The target is the DUF6894 domain-containing protein from Methylobacterium.

Target sequence: MRLMARYFFDVHDSQVTTLDEYGAECADRAAVADEALRVLCEIAGDWPQRHLHHGLRVTVRDGSGHIVHAASIQLSAQWLDEDRPATTPSTRTSGIAA

Starting binder, the first reference: PSAEEIVKEIVKKLVKALKEAFEKGLSTEEVKEILEKVVEEKLNEIDDETKKGIERFLELFKKSLEKIMNYVNERSIVKAEYLLYELAFR

Here is the predicted structure of the unmutated complex.
Amino acid sequence: MRLMARYFFDVHDSQVTTLDEYGAECADRAAVADEALRVLCEIAGDWPQRHLHHGLRVTVRDGSGHIVHAASIQLSAQWLDEDRPATTPSTRTSGIAA
Amino acid sequence: PSAEEIVKEIVKKLVKALKEAFEKGLSTEEVKEILEKVVEEKLNEIDDETKKGIERFLELFKKSLEKIMNYVNERSIVKAEYLLYELAFR
């Protein structure tokens, strides 16, 4: 049986910071890192448009209050054809003098 | 008070109720009923003009409630809390 420790996953965006006052028990550092990424992906997925082109960050505090891990996600998307010019026929005039 | 202030007040009460219910070990269904009651009680305290001013929040809360409860069921309070706060920005 692994020894569990409690970690607190604080969520930060440009407008608000949500402090995790309850926390979650994790067996090791790999579990902490996985949970931080899962928090980011699920939150971003809840309302992708709000997080488009804006950063979302998690900082993880241990039981002593020290920040021991951080992770971030940033969604980006763009239409690739918005600046495409109208199709114009190409004509080439070739003059050959005999 | 403005519609924005009323929504912020409701969200603060929802977050407080969520955390208290979670600490008491209440079931997911009990937590859902508590959150719904917070909103219902506030609606009974405000006039029709104010209700009209927060209709978008009320709609978003109803649409988001299932997801909030999924986070509660997973014991992931910070995600549920964040989603509640996020409703105030929509």
């Amino acid at each position: 049986m692994r020894l569990m420790a409690r970690y607190f996953f604080d969520v930060h965006d440009s407008q608000v910071t949500t402090l995790d006052e309850y926390g979650a028990e994790c067996a090791d550092r790999a579990a902490v890192a996985d949970e931080a990424l899962r928090v980011l992906c699920e939150i971003a997925g809840d309302w992708p448009q709000r997080h488009l082109h804006h950063g979302l960050r998690v900082t993880v505090r241990d039981g002593s209050g020290h920040i021991v891990h951080a992770a971030s996600i940033q969604l980006s998307a763009q239409w690739l054809d918005e600046d495409r010019p109208a199709t114009t026929p190409s004509t080439r005039t070739s003059g050959i003098a005999a | 008070p403005s519609a924005e202030e009323i929504v912020k007040e409701i969200v603060k009460k929802l977050v407080k109720a969520l955390k208290e219910a979670f600490e008491k070990g209440l079931s997911t269904e009990e937590v859902k009923e508590i959150l719904e009651k917070v909103v219902e009680e506030k609606l009974n305290e405000i006039d029709d003009e104010t209700k009209k001013g927060i209709e978008r929040f009320l709609e978003l809360f109803k649409k988001s409630l299932e997801k909030i409860m999924n986070y509660v069921n997973e014991r992931s309070i910070v995600k549920a809390e964040y989603l509640l706060y996020e409703l105030a920005f929509r």

Nothing here was measured in a laboratory: the structures are computed models, and each effect was called from a structure prediction model's own confidence in the interface.

## Round 1: positions 23, 71, 78 and 85

The binder was changed by glutamate 23 to methionine, tyrosine 71 to histidine, valine 78 to histidine and tyrosine 85 to threonine. What followed for predicted binding was a large impairment, so the reference stayed as it was. In the reference, Tyr71 on helix 3 packed against target Glu42 and Asp46 and hydrogen-bonded to Asp46. On helix 4, Val78 lay against target Asp20 and Tyr85 against target Thr18, while Glu23 on helix 1 only grazed target Tyr22. The new model was too uncertain for its contacts to be read. Loss of the Tyr71 phenol may have contributed, but the four replacements were not separated.

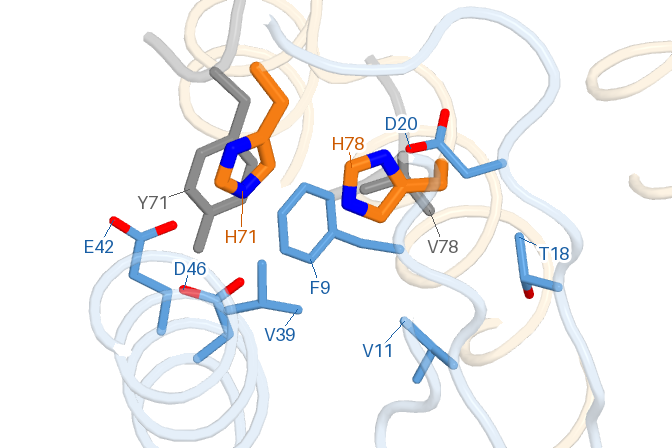
Valine 78 to histidine and tyrosine 71 to histidine, with the old side chains in gray, the new ones in orange and target residues including Asp20, Glu42 and Asp46 in blue. In every panel, a dashed line is a polar contact in that particular model; some don't hold up in repeat predictions, and the text doesn't count them.

## Round 2: positions 71, 81, 86 and 90

In the model, tyrosine 71 to asparagine, glutamate 81 to lysine, glutamate 86 to glutamine and arginine 90 to tyrosine rendered the binder much less sticky toward the target. The reference was kept. Besides the Tyr71 contacts, it had Glu81 on helix 4 packed on target Thr18, and Glu86, one helical turn or so further on, paired with target Arg50, bonded to His51 and resting on Trp47. Arg90, in the C-terminal loop, also lay on Trp47. Again no reliable placement emerged. Asparagine is smaller than tyrosine and has no ring, which may have weakened the packing at position 71.

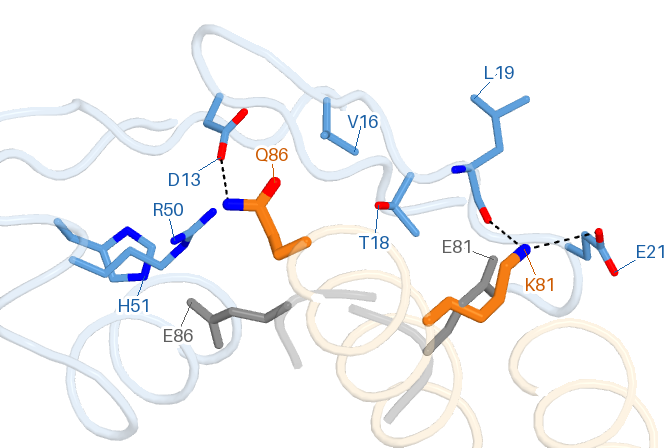
Glutamate 86 to glutamine and glutamate 81 to lysine, drawn with target residues including Thr18, Arg50 and His51.

## Round 3: positions 86 and 89

Flag on glutamate 86 to isoleucine with phenylalanine 89 to threonine: possible gain in predicted affinity. Both replacements, on helix 4, were carried into a new reference. Glu86 gave up its salt bridge to target Arg50 and its hydrogen bond to His51, but Ile86 still packed on Trp47 and Arg50. Phe89 had covered target Gln15, Val16 and Arg50; Thr89 kept Gln15 and hydrogen-bonded to Arg50. Nearby, binder Leu60 now reached Trp47, while Arg90 left it. A nonpolar isoleucine plausibly suits the broad ring of Trp47, though the pair was judged only together.

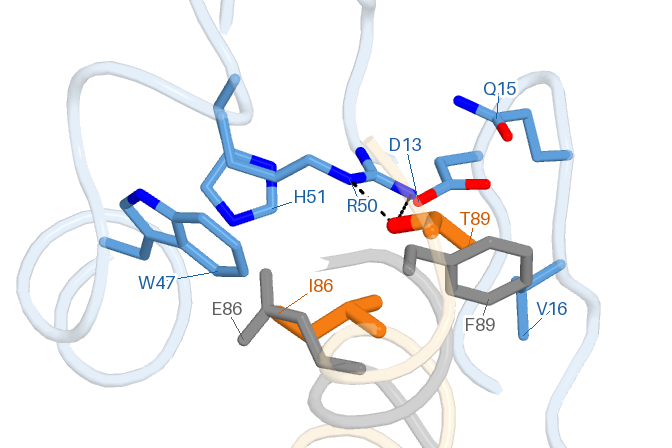
Glutamate 86 to isoleucine and phenylalanine 89 to threonine, drawn with target residues including Gln15, Trp47 and Arg50.

## Round 4: positions 60, 67, 75 and 82

The binder was changed by leucine 60 to aspartate, lysine 67 to arginine, arginine 75 to glycine and tyrosine 82 to glutamate. What followed was a predicted enhancement, and all four replacements joined the reference. On helix 3, Asp60 still packed on target Trp47, and Arg67 kept the salt bridge to Asp46, as expected from its retained positive charge. Position 75, in a loop, had no steady contact before or after. On helix 4, Tyr82 had covered a wide patch including target Val11, Asp13, Ile43 and His51. Glu82 touched less of it and sat near the like-charged Asp13, but hydrogen-bonded to Thr18. These contacts do not show why the set did better.

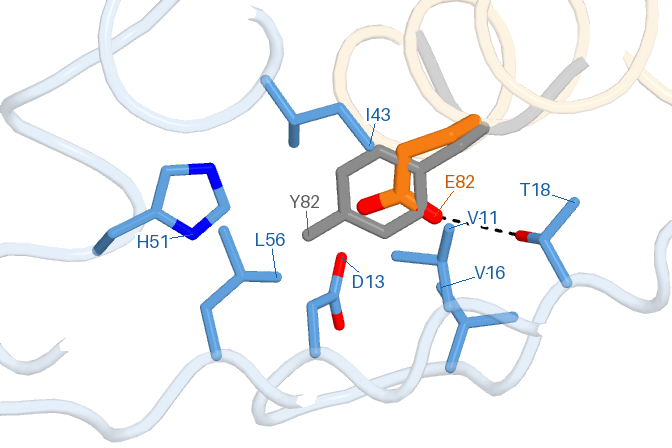
Tyrosine 82 to glutamate, drawn with target residues including Val11, Asp13, Thr18 and Ile43.

## Round 5: positions 19, 22, 81 and 89

In the model, lysine 19 to aspartate, phenylalanine 22 to tyrosine, glutamate 81 to lysine and threonine 89 to arginine rendered the binder much less sticky toward the target. The reference did not change. Lys19 on helix 1 had formed a salt bridge with target Glu21; Asp19 had no steady contact, and its reversed charge is a plausible part of the loss. Tyr22 still packed on target Tyr22, and Lys81 on Thr18. Arg89 packed on Gln15 and bonded to Arg50 through its backbone, in place of the threonine's side-chain bond.

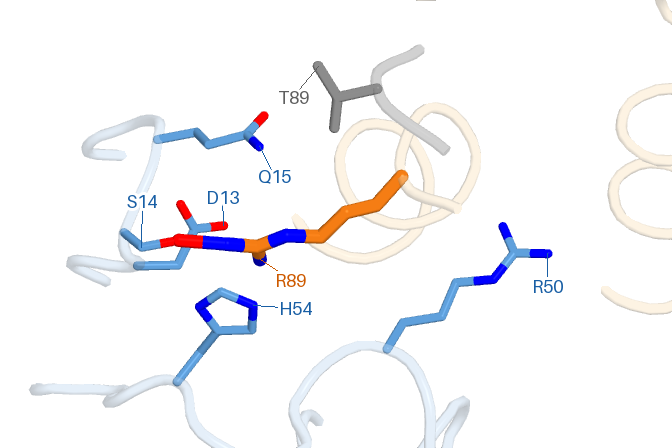
Threonine 89 to arginine, drawn with target residues including Gln15 and Arg50.

## Round 6: positions 82 and 83

Flag on glutamate 82 to leucine with leucine 83 to phenylalanine: possible loss of predicted affinity. The reference stood. Leu82 packed on target Val11, Asp13 and Ile43 and removed the like charge near Asp13, but it could not replace the hydrogen bond to Thr18, which may have mattered. Phe83, also on helix 4, kept its predecessor's contact with Asp46 and added Trp47. Meanwhile binder Asp60 lost Trp47 and Tyr85 lost Thr18.

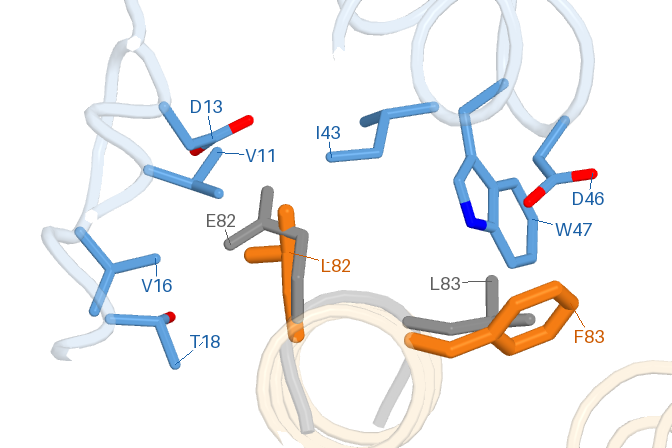
Glutamate 82 to leucine and leucine 83 to phenylalanine, drawn with target residues including Thr18, Ile43, Asp46 and Trp47.

## Round 7: positions 71 and 85

The binder was changed by tyrosine 71 to asparagine and tyrosine 85 to phenylalanine. What followed for predicted binding was a large impairment, and neither replacement was kept. The binder settled in a different pose. Asn71 lost all steady contact, including the hydrogen bond to target Asp46, perhaps because its side chain is shorter. Phe85 moved from target Val16 and Thr18 to Glu42, Ile43 and Asp46. With the whole binder shifted, the effect cannot be assigned to either position.

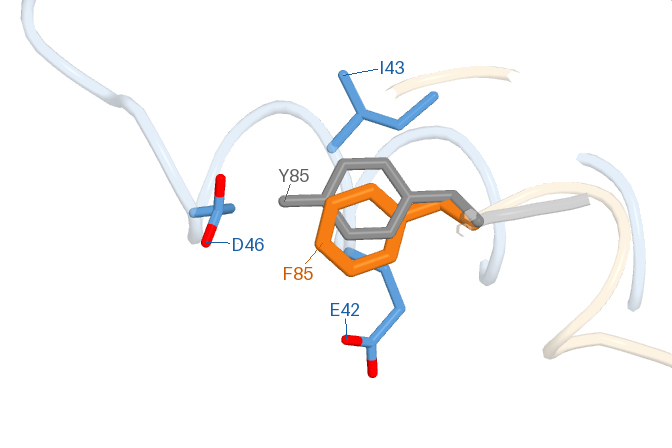
Tyrosine 85 to phenylalanine, with the old binder laid onto the new pose and target Glu42, Ile43 and Asp46 drawn.

## Round 8: positions 64 and 71

In the model, serine 64 to leucine and tyrosine 71 to arginine, both on helix 3, rendered the binder much less sticky toward the target. The reference was retained. Leu64 packed on target Trp47, which Ser64 had hardly met. Arg71 packed on Glu42 and exchanged the tyrosine's hydrogen bond to Asp46 for a salt bridge. Those local contacts look favorable and do not explain the result. Elsewhere, Lys19 lost its packing on target Glu21, and Glu82 its packing on Thr18.

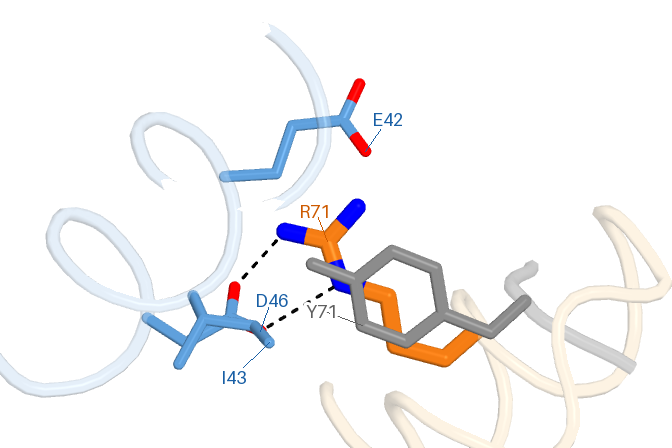
Tyrosine 71 to arginine, drawn with target Glu42, Ile43 and Asp46.

## Round 9: positions 23, 78, 81 and 83

Flag on glutamate 23 to tyrosine, valine 78 to serine, glutamate 81 to lysine and leucine 83 to tyrosine: possible large loss of predicted affinity. The reference remained in place. There, Glu23 hydrogen-bonded to target Tyr22 despite lying near the like-charged Glu21. Val78 packed on Thr18 and Asp20, Glu81 on Thr18, and Leu83 on Asp46. The model with the replacements was too unsure to show what became of these contacts. Serine's smaller, more polar side chain may have packed less well than valine's, but that is only one of four candidates.

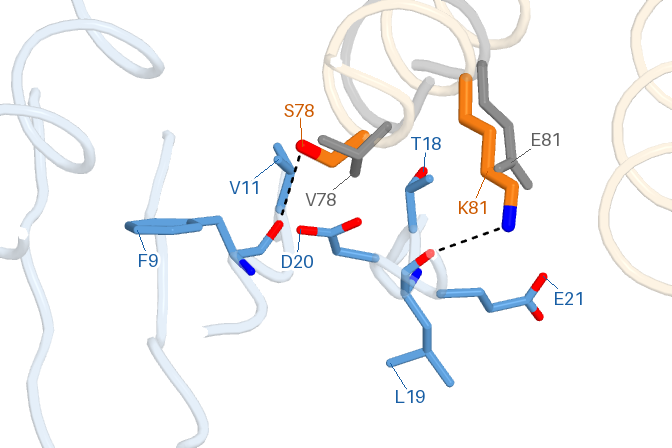
Valine 78 to serine and glutamate 81 to lysine, drawn with target residues including Thr18, Asp20 and Glu21.

## Round 10: positions 23 and 77

The binder was changed by glutamate 23 to threonine and isoleucine 77 to leucine. What followed was a predicted impairment, so the reference carried on unchanged. Thr23 made no steady contact, losing the packing and hydrogen bond to target Tyr22; its shorter, uncharged side chain may be why. At the start of helix 4, Ile77 had packed on the same target tyrosine, whereas Leu77 scarcely met it. Both replacements thus thinned the contacts around Tyr22, and their shares cannot be divided.

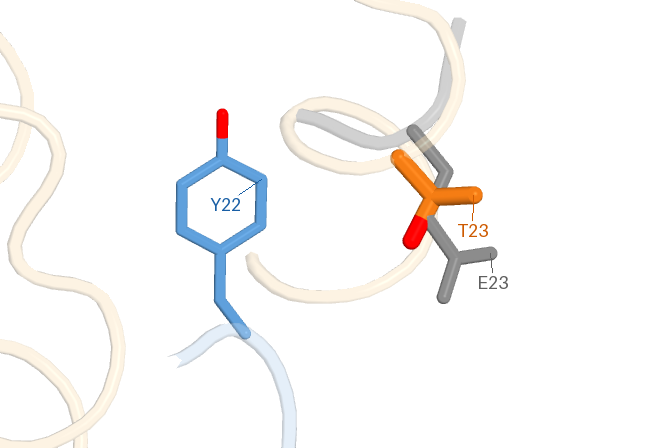
Glutamate 23 to threonine, drawn with target Tyr22.

## Round 11: positions 81, 83, 86 and 90

In the model, glutamate 81 to methionine, leucine 83 to tyrosine, isoleucine 86 to arginine and arginine 90 to glutamine rendered the binder much less sticky toward the target. None was adopted. The reference had Glu81 on target Thr18, Leu83 on Asp46, Ile86 on Trp47 and Arg50, and Arg90 on Trp47. No trustworthy arrangement replaced it. Arg86 would bring a positive charge toward target Arg50, a plausible source of repulsion, but the model cannot confirm this.

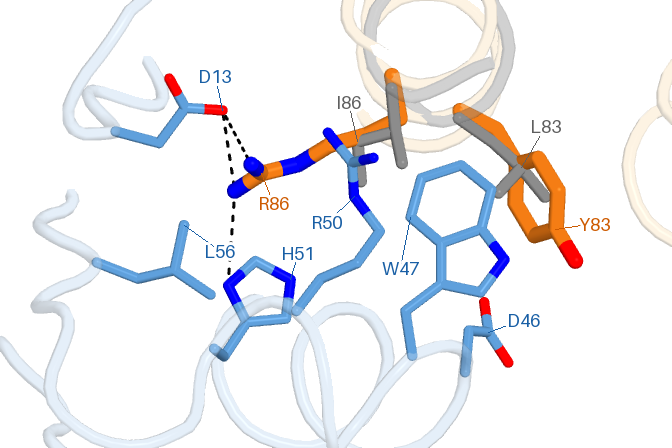
Isoleucine 86 to arginine and leucine 83 to tyrosine, drawn with target residues including Asp46, Trp47 and Arg50.

## Round 12: positions 19, 71, 86 and 87

Flag on lysine 19 to alanine, tyrosine 71 to alanine, isoleucine 86 to leucine and leucine 87 to arginine: possible large loss of predicted affinity. The reference survived, and the pose changed. Ala19 could no longer pair with target Glu21, a likely cost of removing the charge, and packed on Trp47 instead. Ala71 had no steady contact. Leu86 moved to target Phe9, Val11, Asp20 and Val39, while Arg87, formerly a leucine on Trp47, paired with Asp20 and packed on Tyr22.

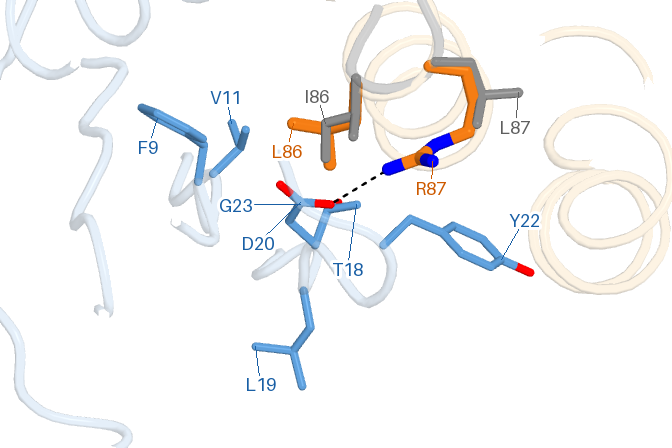
Isoleucine 86 to leucine and leucine 87 to arginine, with the old binder laid onto the new pose and target residues including Phe9, Val11, Asp20 and Tyr22 drawn.

## Round 13: positions 9, 22, 23 and 85

The binder was changed by glutamate 9 to isoleucine, phenylalanine 22 to tyrosine, glutamate 23 to aspartate and tyrosine 85 to lysine. What followed was a predicted enhancement, and the full set entered the reference. Position 9, on helix 1, had no steady contact either way. Tyr22 kept its packing on target Tyr22. Asp23 kept both the packing and the hydrogen bond there, without the earlier like-charge contact with Glu21. Tyr85 had packed on Val16 and Thr18; the side chain of Lys85 hydrogen-bonded to Thr18 and to the backbone of Thr17. A long, polar lysine plausibly suits that strand, but the gain belongs to the set.

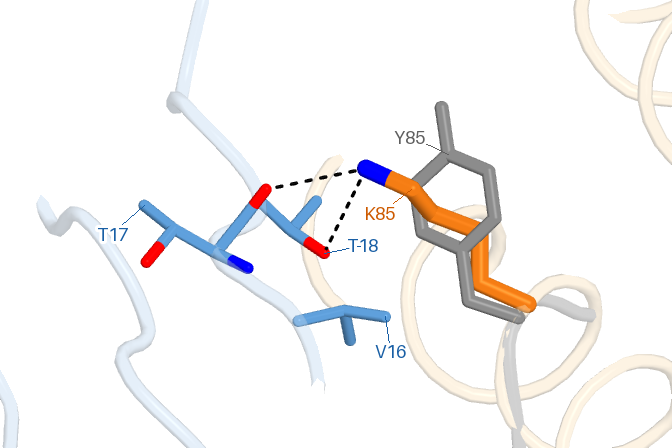
Tyrosine 85 to lysine, drawn with target Val16, Thr17 and Thr18.

## Round 14: positions 78 and 86

In the model, valine 78 to alanine and isoleucine 86 to valine rendered the binder less sticky toward the target. The reference was left alone. Ala78 held target Asp20 but lost Thr18, while Val86 still packed on Trp47 and Arg50. Both new side chains are smaller, so reduced nonpolar packing is a reasonable inference. Nearby Lys79 gained a salt bridge to target Glu35 but lost its packing on Ile43.

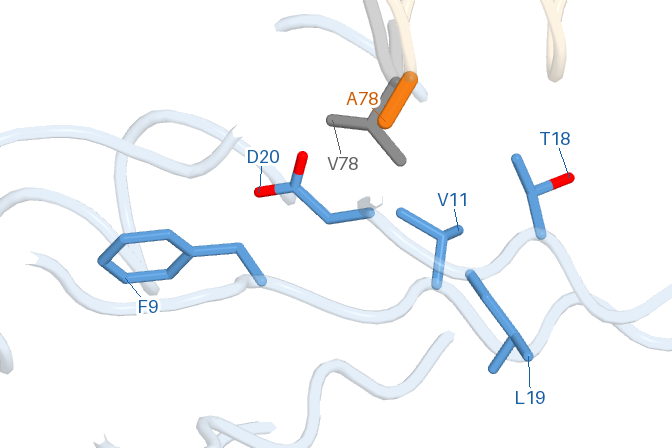
Valine 78 to alanine, drawn with target residues including Thr18 and Asp20.

## Round 15: positions 23, 67, 79 and 81

Flag on aspartate 23 to phenylalanine, arginine 67 to alanine, lysine 79 to glutamine and glutamate 81 to alanine: possible large loss of predicted affinity. The reference held, and the binder again adopted another pose. Phe23 had no steady contact. Ala67 lost the salt bridge to target Asp46, which an uncharged side chain cannot make; this may have helped dislodge the binder. Gln79 left Val39, Ile43 and Glu42 for Val16, Thr18 and the backbone of Thr17. Ala81 moved from Thr18 to Trp47.

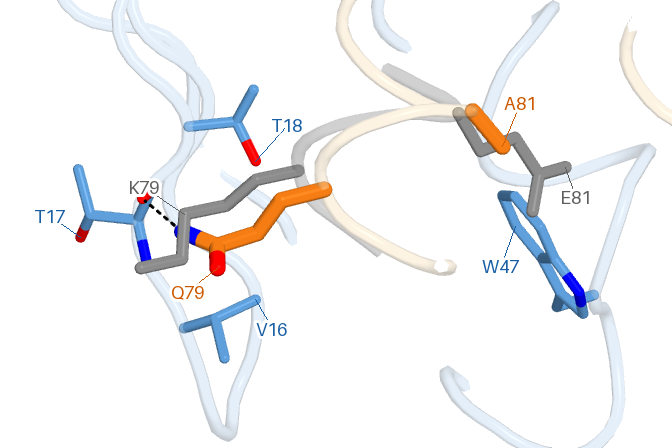
Lysine 79 to glutamine and glutamate 81 to alanine, with the old binder laid onto the new pose and target Val16, Thr17, Thr18 and Trp47 drawn.

## Round 16: positions 22 and 77

The binder was changed by tyrosine 22 to alanine and isoleucine 77 to valine. What followed was a predicted impairment, and the reference kept its original residues. Both new side chains still packed on target Tyr22, and the backbone of Lys19 gained a hydrogen bond to it. Alanine has no aromatic ring and offers far less surface than tyrosine, so weaker packing is plausible even with the contact still present. Valine is also slightly smaller than isoleucine.

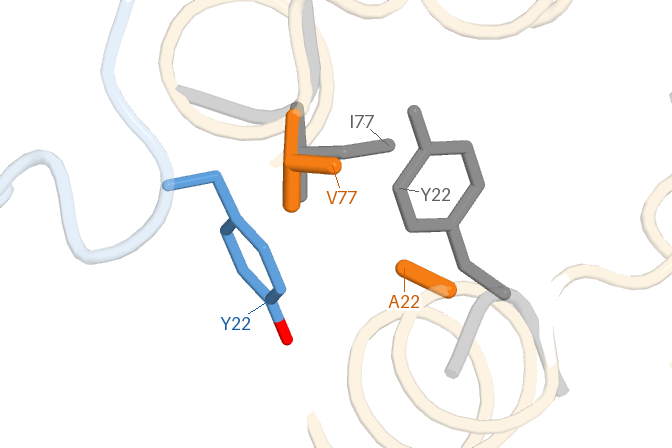
Tyrosine 22 to alanine and isoleucine 77 to valine, drawn with target Tyr22.

## Round 17: positions 60 and 89

In the model, aspartate 60 to phenylalanine and threonine 89 to aspartate rendered the binder much less sticky toward the target. The reference was not updated. Phe60 lost the contact with target Trp47. Asp89 packed on Trp47 and formed a salt bridge with Arg50, as opposite charges allow, but the threonine's backbone bonds to Gln15 and Arg50 disappeared. Contacts by binder Lys19, Glu82 and Lys85 also thinned. The new charge pair evidently did not offset the other changes in the prediction.

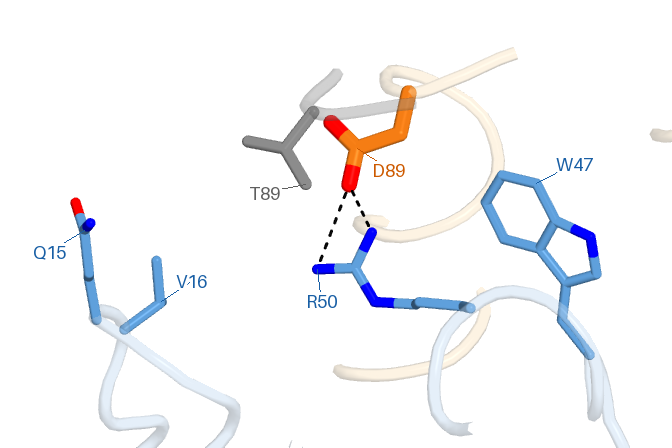
Threonine 89 to aspartate, drawn with target Gln15, Val16, Trp47 and Arg50.

## Round 18: positions 23, 60, 81 and 90

Flag on aspartate 23 to leucine, aspartate 60 to valine, glutamate 81 to isoleucine and arginine 90 to tyrosine: possible large loss of predicted affinity. The reference was preserved. Leu23 lost its contacts with target Tyr22, consistent with a nonpolar side chain being unable to form the hydrogen bond. Val60 lost Trp47. Ile81 still packed on Thr18 and Tyr90 on Trp47, so their contacts give no clear reason for the decline. Thr89 also lost its backbone bonds to Gln15 and Arg50.

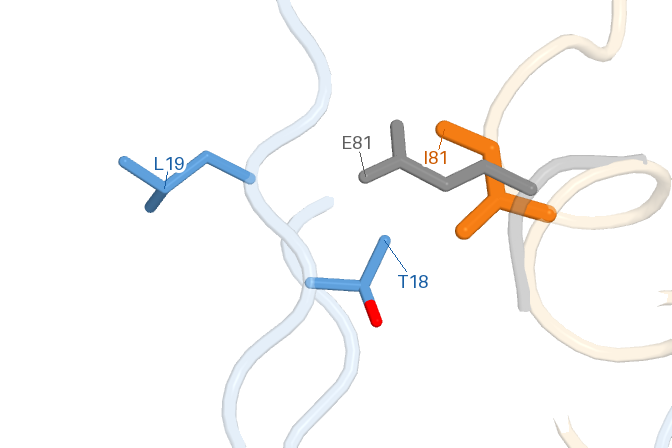
Glutamate 81 to isoleucine, drawn with target Thr18 and Leu19.

## Round 19: positions 71, 79, 85 and 87

The binder was changed by tyrosine 71 to phenylalanine, lysine 79 to arginine, lysine 85 to arginine and leucine 87 to lysine. What followed for predicted binding was a large impairment, and the reference stayed put. Phe71 kept target Glu42 but lost Asp46, plausibly because it lacks tyrosine's hydroxyl. Arg79 kept the salt bridge to Glu42 and added one to Glu35, and Arg85 preserved the lysine's bonds to Thr17 and Thr18. Lys87 exchanged packing on Trp47 for a salt bridge to Asp46. Contacts by Lys19, Asp60 and Glu82 were lost elsewhere.

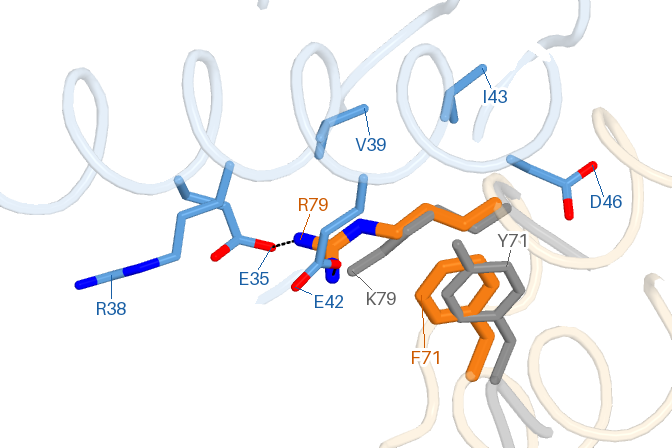
Lysine 79 to arginine and tyrosine 71 to phenylalanine, drawn with target residues including Glu35, Val39, Glu42 and Asp46.

## The best design and what this target wants

The best design was the reference set in round 13, predicted to be far better than the starting binder.

Final binder: PSAEEIVKIIVKKLVKALKEAYDKGLSTEEVKEILEKVVEEKLNEIDDETKKGIERFLEDFKKSLERIMNYVNEGSIVKAEELLKILATR

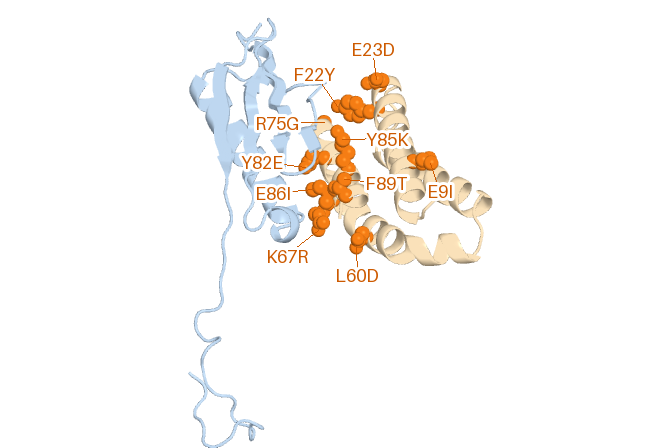
The whole final complex, with the target in pale blue, the binder in pale orange and the side chains that differ from the start as orange spheres.

The predictions favor a binder that matches the target's charges at the edges and packs against its exposed aromatics. On helix 1, Lys19 faces target Glu21; both tested losses of its positive charge came in sets that fared much worse. Next to it, target Tyr22 favors an aromatic residue at 22, a short acid at 23 and isoleucine at 77.

On helix 3, Tyr71 is the most consistent position: histidine, asparagine, arginine, alanine and phenylalanine all appeared in sets that fell far behind, though never alone. Its packing and hydrogen bond at Asp46 seem worth keeping, as does a positive charge at 67. Aspartate at 60 is favored over the bulkier nonpolar residues tried after it.

On helix 4, keep Val78, Lys79, Glu81 and Leu83, whose replacements all came in losing sets. Glu82 and Lys85 supply polar contacts to the strand around Thr18. Isoleucine at 86 and leucine at 87 suit Trp47, and threonine at 89 serves Gln15 and Arg50.

Avoid placing a positive charge at 86, near Arg50, and avoid trading Tyr71 for a new salt bridge. Above all, a new contact is not proof of improvement: several losing sets gained them. Because every round combined replacements, these preferences are best treated as hypotheses to be tested one position at a time.